# Fitting a helical minibinder to a loop-rich protein surface

A surface made largely of loops poses a mixed chemical problem: nonpolar side chains lie beside polar backbone groups, and a binder must accommodate both. The target here was such a surface on a bacterial S-adenosylhomocysteine hydrolase, possibly a single domain of it. All structures and effects described below came from computation rather than measurement.

Target sequence: MKSRQTTLLSQVRSRIDRKRNAVVLRQDFRDLGKYDQVGRCLLRLVKEGRLIKIGQGIYVRAAVSPLDEQPALPKSLNSLAVEAMQKMGIPTGPTATERDYNEGKSTQVPTGRTIGVRKRVRRHIGYNGYTMKFEHVT

Starting binder, 77 residues: QKRKRIKKLLKEILKFIEKGDKIEDFRAWLKKKDKEELEEIKFILEFLKDIKPFYKNYRKARMIIEYLKEVEKLLNQ

Backbone model:
Amino acid sequence: MKSRQTTLLSQVRSRIDRKRNAVVLRQDFRDLGKYDQVGRCLLRLVKEGRLIKIGQGIYVRAAVSPLDEQPALPKSLNSLAVEAMQKMGIPTGPTATERDYNEGKSTQVPTGRTIGVRKRVRRHIGYNGYTMKFEHVT
Amino acid sequence: QKRKRIKKLLKEILKFIEKGDKIEDFRAWLKKKDKEELEEIKFILEFLKDIKPFYKNYRKARMIIEYLKEVEKLLNQ
């Protein structure tokens, strides 16, 4: 049976399979279906282990964990968060700490879980209890 | 086969992190790897970067960042 939801899931899955990007946004599918319908399709793909949800409307293609073969992020959460910001049209840049290190003003390697954004971000991005921080930069 | 290789690489990477070996030793080990193995090492390092024992330990977090920098140098040659 080809219900509207079944056809939509097929279209969403097909688009995901063709894309190269690790990050998949709900808004990438607004041409295919309504907000809630697309959301249910993406949740189905998360339950199937094809996607991992890292924030509201933000998903990534699942890789296989090198520890236990469960779904895992394909890249660092930092890299995925930057990719998500770029897809949402939010420019990124170096944090104050990163700038100081890059300019030779500090010898401390930046290891923080912070990305610099040029617009205010009120979203949560996280995975398995690990959450990204956002620093507004100019 | 791929699963077994990734687990072997993970074990070796964990040894480097625990021992705190000089970056030159890690670099020499990397030079023995083909491109597919380098991609797998990069994936493992990025995975470790996001889990609690490693991001909560500044020495280990710094080492992972430095190791990733070395892997990327070889992949971008």

Each design was compared with its parent, the best binder up to that point. All changes were made in the binder.

## Helices 1 and 3 and the target's loops

The first design was Arg3Gly + Phe47Glu + Glu66Gln. Arg3 had formed a salt bridge with the target's Glu69, Phe47 had rested on its Pro66, Leu67 and Ala72, and Glu66 had grazed its Val109. With these changes, the binder was predicted to fall far short of the parent, and no reliable pose emerged. A carboxylate on a nonpolar patch was a plausible cause, although the three changes could not be separated.

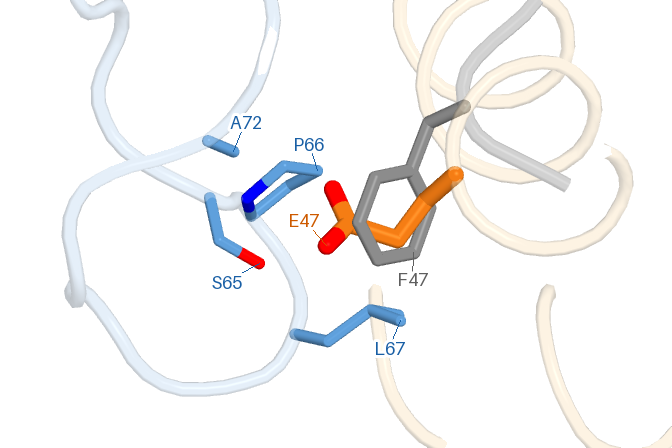
Phe47Glu near the target's Pro66, Leu67 and Ala72, with the old side chain gray, the new one orange and target residues blue. Each close-up shows one of several predicted models, with close polar atoms joined by dashes; the text counts only contacts that most of the models share.

Glu46Tyr replaced a residue that lay against the target's Lys75 and Ser76 and hydrogen bonded to the Ser76 backbone. There was reason to expect weaker binding. Tyrosine kept only the packing on Ser76, and new hydrogen bonds from the binder's Lys49 and Tyr55 apparently did not compensate. Glutamate may have better suited this polar stretch beside a lysine.

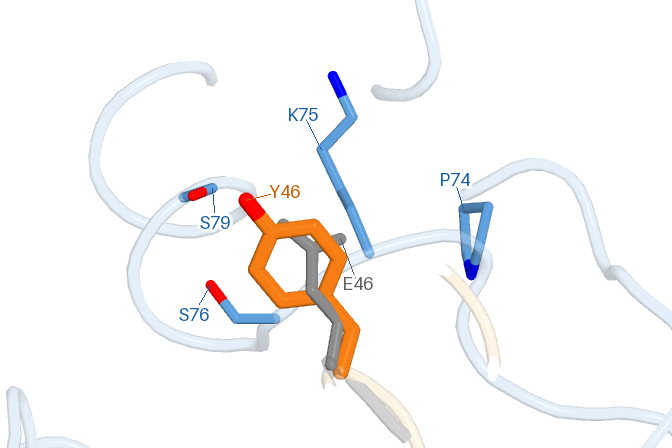
Glu46Tyr beside the target's Lys75 and Ser76.

Leu10Ile altered the helix 1 residue that touched the target's Leu67. Predicted affinity sank far below the parent's, and the binder had no dependable placement. Isoleucine is as nonpolar as leucine but branches next to the backbone, so shape was the likely difficulty.

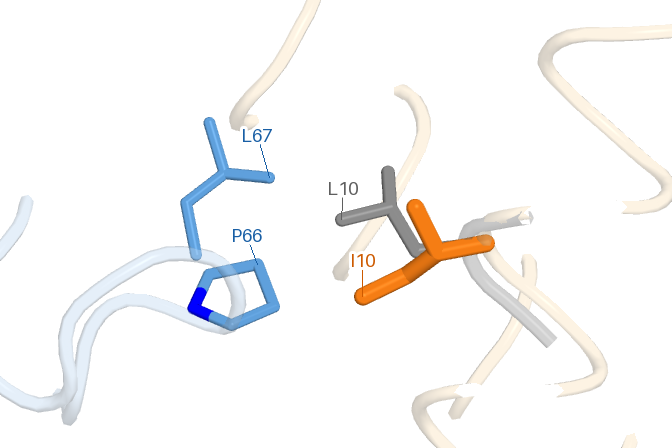
Leu10Ile near the target's Pro66 and Leu67.

Leu10Lys put a charge at the same contact with Leu67. For this variant, computed affinity declined steeply, again without a credible pose. An amino group would probably be poorly solvated against the target's leucine.

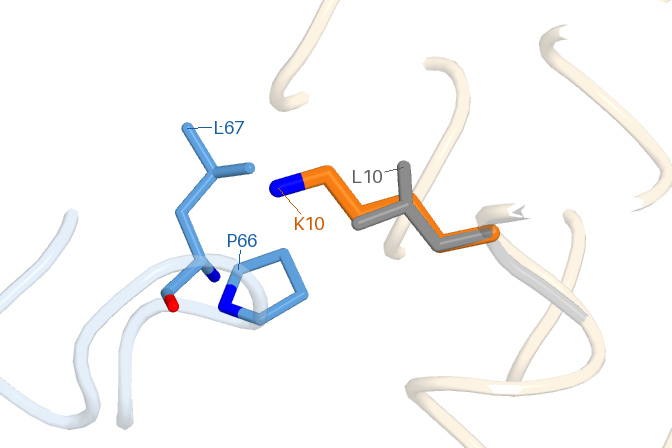
Leu10Lys laid onto the parent's pose, with the target's Pro66 and Leu67.

In Lys7Ala + Leu10Met + Glu46Pro, Lys7 had brushed the target's Pro66 and Leu67, Leu10 had met Leu67, and Glu46 had held Lys75 and Ser76. The combination greatly weakened predicted binding and left the complex undefined. Proline, which lacks the amide hydrogen needed within a helix, was a suspect, but it was not tested alone.

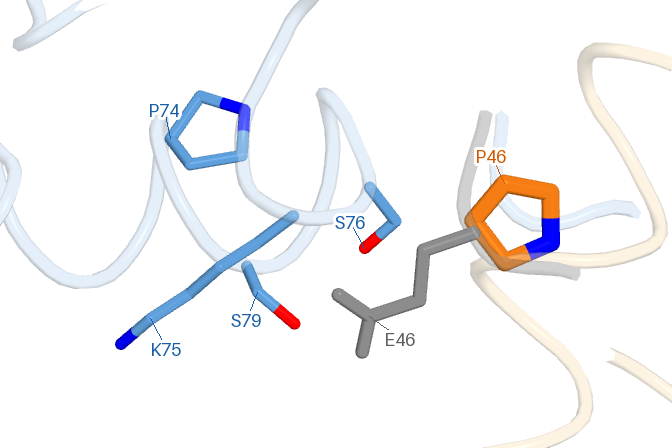
Glu46Pro near the target's Lys75 and Ser76.

## The end of helix 3

Arg3Lys + Phe47Leu + Asp50Asn changed the salt bridge to the target's Glu69, the ring on its nonpolar patch, and an aspartate that touched its Ser76, Leu77 and Tyr130 and bonded to the Leu77 backbone. This binder greatly underperformed the parent in the prediction. Lys3 preserved the salt bridge, but Leu47 reached only Pro66. Asn50 bonded to the backbone of the target's Lys75 and Leu77 while giving up packing on Leu77 and Tyr130. Reduced nonpolar coverage may have been the shared cost.

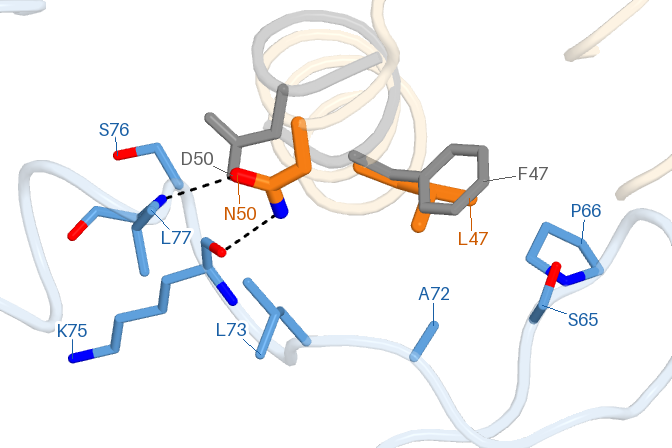
Asp50Asn and Phe47Leu with the target's Pro66, Ala72, Lys75, Ser76 and Leu77.

Ile51Phe enlarged a loop residue that had scarcely reached the target's Leu67. Binding was expected to be neither stronger nor weaker. The ring did settle against Leu67, but the binder's Leu10 and Phe47 already covered that residue, perhaps leaving little to gain. Ile51 was retained.

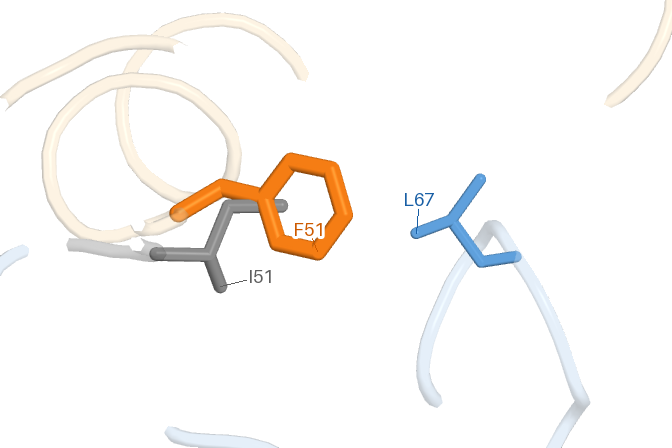
Ile51Phe beside the target's Leu67.

Asp50Ser shortened the side chain facing the target's Ser76, Leu77 and Tyr130. Modelled affinity dropped far below the parent's, with no trustworthy pose. Serine was probably too small to maintain those contacts.

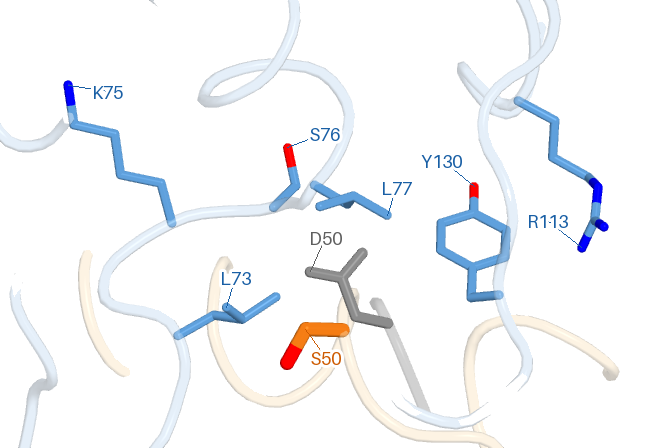
Asp50Ser near the target's Ser76, Leu77 and Tyr130.

Asp50Tyr placed an aromatic ring at that same position. For this variant, predicted affinity improved, and it became the parent. Tyr50 kept a hydrogen bond to the Leu77 backbone and nestled among the target's Leu73, Leu77, Tyr127 and Tyr130. The pose shifted, bringing the binder's Tyr55 into a bond with the target's Asn128 backbone and drawing its Phe43 away from the target's Ala63 and Pro74. The likely advantage was a ring large enough to fill a mostly nonpolar recess while still offering a polar group.

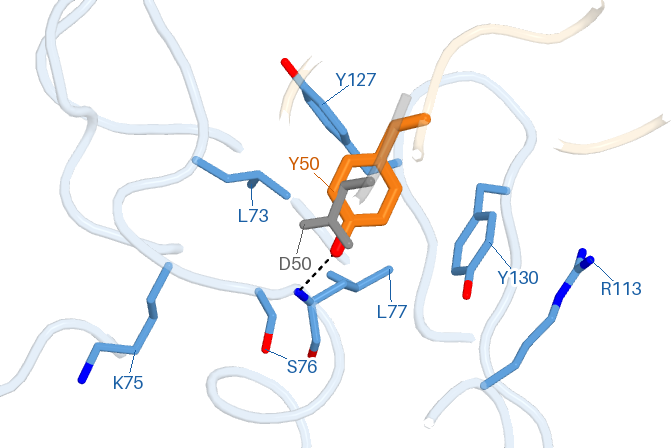
Asp50Tyr among the target's Leu73, Leu77, Tyr127 and Tyr130.

## Helices 3 to 5 and their neighbors

Next came Arg3Met + Ala28Asn + Tyr55Arg. Arg3 now only skimmed the target's Pro66 and Leu67, Ala28 had no lasting contact, and Tyr55 lay on Gly129 and Tyr130 while bonding to Asn128. The set weakened predicted binding. Met3 found the target's Val64, Asn28 stayed clear, and Arg55 kept the hydrogen bond but lost Gly129. A flexible chain may have covered that loop less well than a ring, though the other changes could have contributed.

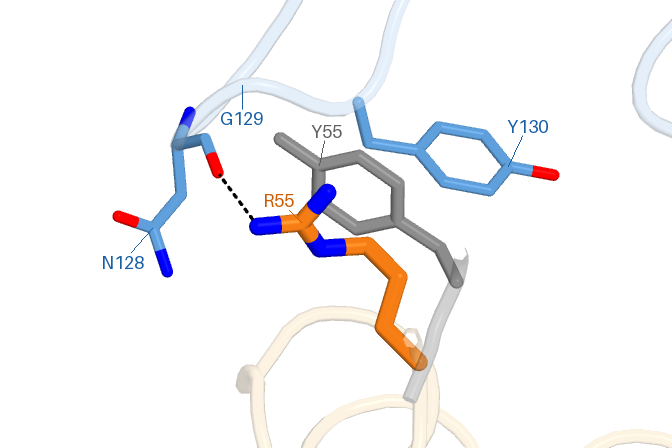
Tyr55Arg against the target's Asn128, Gly129 and Tyr130.

Tyr55Phe removed only the hydroxyl from the residue on the target's Asn128–Tyr130 loop. With it gone, the binder roughly matched the parent in predicted affinity. Phe55 lost the Asn128 bond but still covered Gly129 and Tyr130, suggesting that the ring mattered more than the hydroxyl. The parent kept its tyrosine.

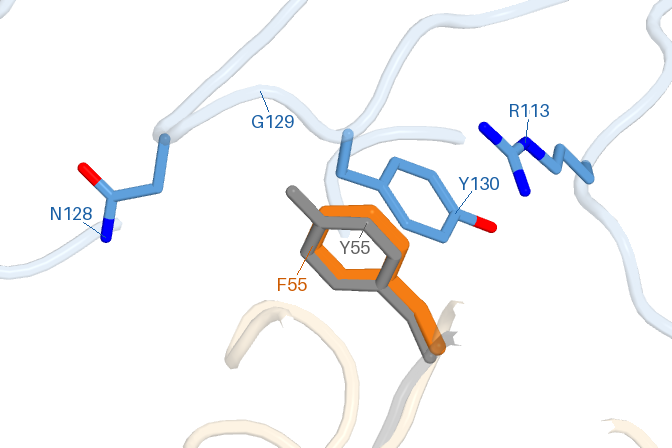
Tyr55Phe with the target's Asn128, Gly129 and Tyr130.

Tyr55Pro took the whole aromatic group off that loop. There was reason to expect much weaker binding, and no convincing complex formed. Proline offered little surface for Gly129 and Tyr130 and may also have distorted helix 4.

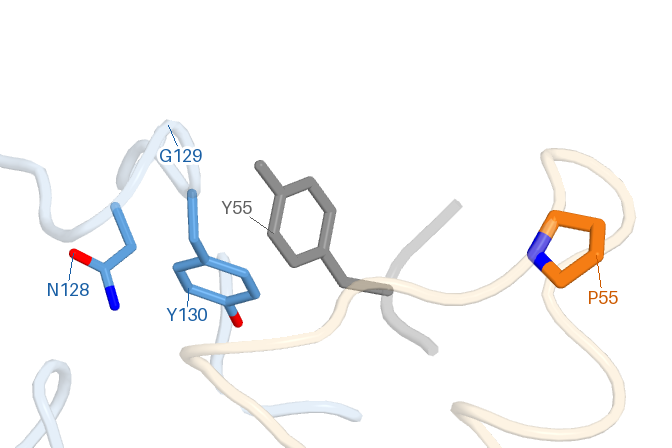
Tyr55Pro laid onto the parent's pose, with the target's Asn128, Gly129 and Tyr130.

Phe43Tyr + Glu46Ile + Lys49Pro all fell in helix 3. Phe43 had touched the target's Ser65 and Pro66, Glu46 its Ser76, and Lys49, lightly, its Ser76 and Tyr130. Computed affinity fell far beneath the parent's, and the pose was unresolved. A proline could have disrupted this central helix, but neither of the other changes could be cleared.

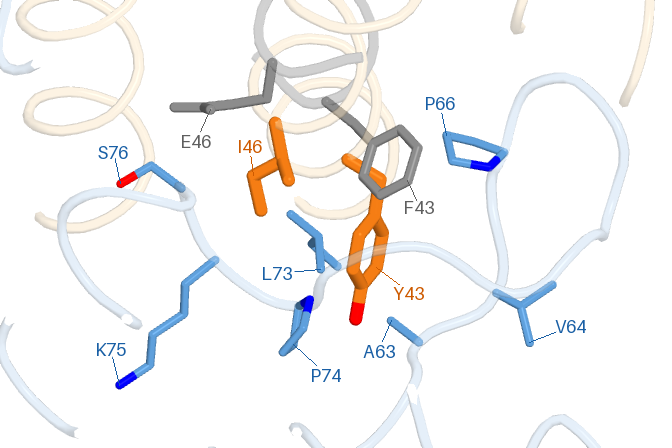
Phe43Tyr and Glu46Ile near the target's Pro66, Pro74, Lys75 and Ser76.

Glu66Arg reversed the charge of a helix 5 residue resting on the target's Val109. For this variant, predicted affinity declined. Arg66 still touched Val109, but the binder's Arg62 lost its hydrogen bond to the Val109 backbone. Glutamate one helical turn away may have steadied Arg62, whereas a second arginine would repel it.

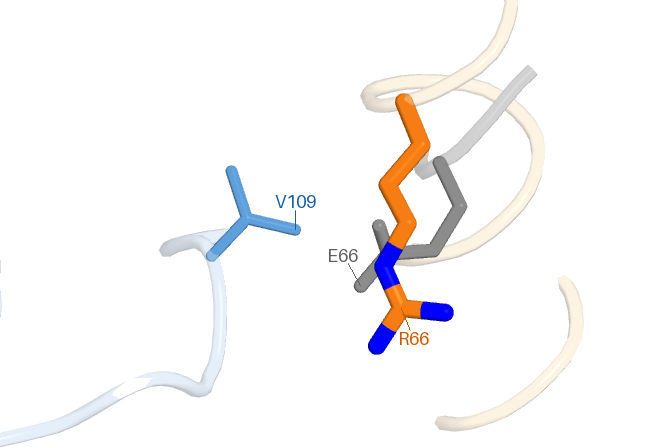
Glu66Arg beside the target's Val109.

Tyr50Phe + Ile65Leu + Glu66Ser altered the tyrosine bonded to the target's Leu77, an isoleucine on its Val109 and Thr111, and the glutamate on Val109. Together they sharply weakened modelled binding, leaving no secure pose. Phenylalanine lacks the hydroxyl that probably reached the Leu77 backbone, but the helix 5 changes might equally have been responsible.

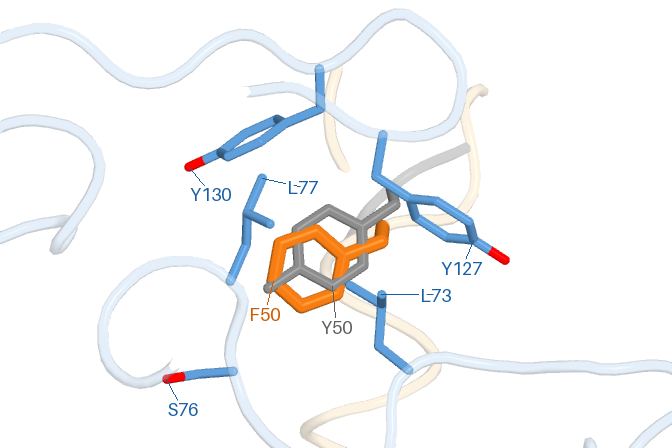
Tyr50Phe among the target's Leu73, Leu77, Tyr127 and Tyr130.

## Helix 1 and the junction of helices 3 and 4

Leu10Met, now alone, changed the contact with the target's Leu67. With methionine in place, the binder was predicted to perform about as well as the parent, which kept Leu10. Met10 still met Leu67, and the binder's Tyr55 added a bond to the target's Gly129 backbone. The position seemed to accept a nonpolar chain without branching next to the backbone. This also pointed toward Lys7Ala or Glu46Pro in the earlier triple change, although the parent had since changed.

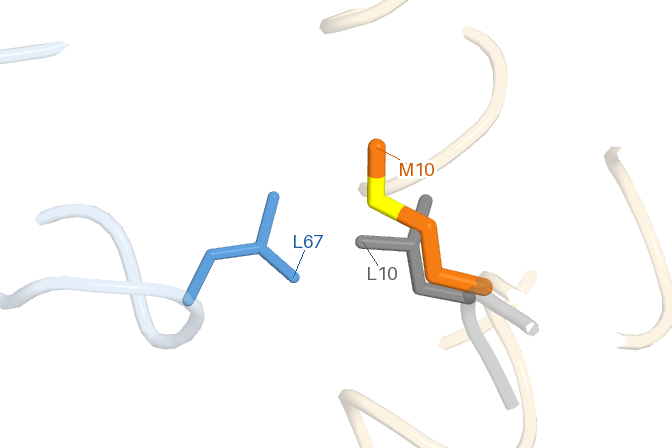
Leu10Met against the target's Leu67.

In Arg3Met + Ile51Glu + Lys52Pro, Arg3 had lightly touched the target's Pro66 and Leu67, while the other two residues had no persistent contact. There was reason to expect stronger binding, and all three changes were carried forward. Met3 leaned on the target's Glu69, Glu51 hydrogen bonded to its Asn128, and Pro52 grazed Asn128, which also gained a bond from the binder's Tyr50 backbone. Proline often suits the start of a helix and may have organized this turn. Because Arg3Met had also appeared in a design predicted to be weaker, the changes at the turn were the likelier source, but none was isolated.

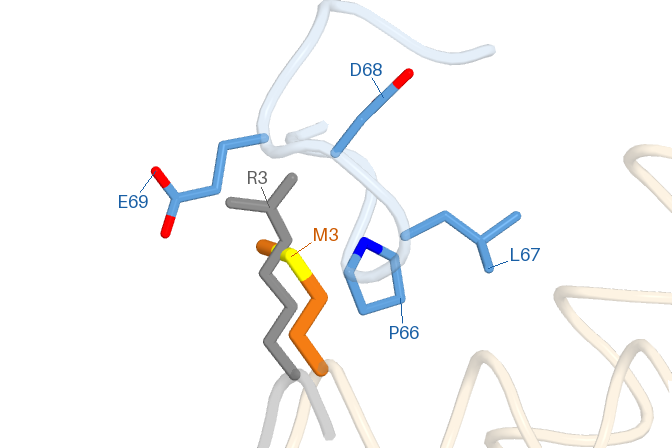
Arg3Met near the target's Pro66, Leu67 and Glu69.

Lys49Gln removed a charge that hovered beside the target's Ser76, Thr111 and Tyr130. Predicted affinity rose above the parent's, and the change was kept. Gln49 made the same faint contacts, so these did not explain the gain. Elsewhere, the binder's Lys7 formed a salt bridge with the target's Glu69 and Met3 reached its Val64, while Ile6 and Phe43 lost some packing.

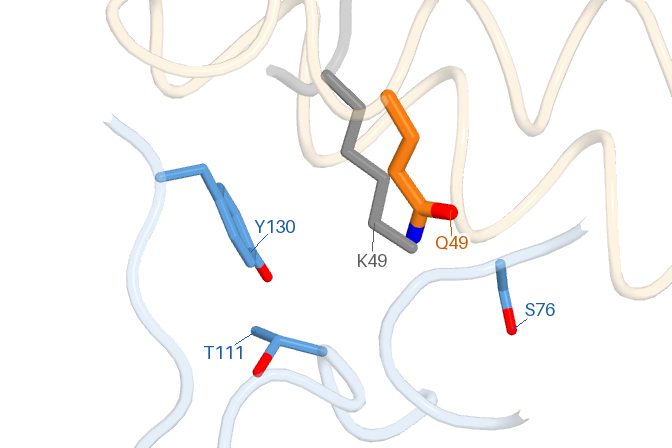
Lys49Gln beside the target's Ser76, Thr111 and Tyr130.

## What the target asks of a binder

The best design carried Arg3Met + Lys49Gln + Asp50Tyr + Ile51Glu + Lys52Pro. It had a confidently modelled interface and was predicted to bind far better than the starting binder.

Final binder: QKMKRIKKLLKEILKFIEKGDKIEDFRAWLKKKDKEELEEIKFILEFLQYEPPFYKNYRKARMIIEYLKEVEKLLNQ

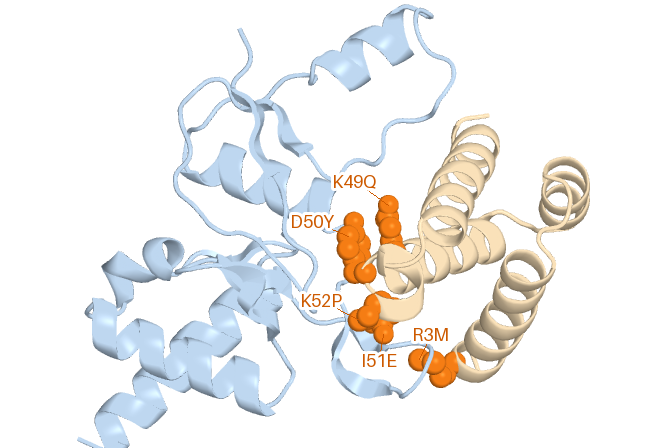
The whole final complex, with the target pale blue, the binder pale orange and side chains that differ from the start as orange spheres.

The predictions favored nonpolar cover for the target's Pro66 and Leu67, supplied by leucine or methionine at binder position 10 and phenylalanines at 43 and 47. They favored tyrosine at 50, between the target's Leu73, Leu77, Tyr127 and Tyr130, and an aromatic ring at 55 over its Gly129 and Tyr130.

Around these anchors, the preferred binder had Glu46 bonding to the target's Ser76, neutral Gln49, and Glu51 with Pro52 beside the target's Asn128. Its Lys7 paired with the target's Glu69, while its Arg62 and Ile65 held the target's Val109, with Glu66 nearby.

The predictions disfavored isoleucine or lysine at binder position 10, tyrosine at 46, serine at 50, proline at 55 and arginine at 66. Replacing Phe47 or putting proline inside helix 3 also looked costly, although these were tested only alongside other changes.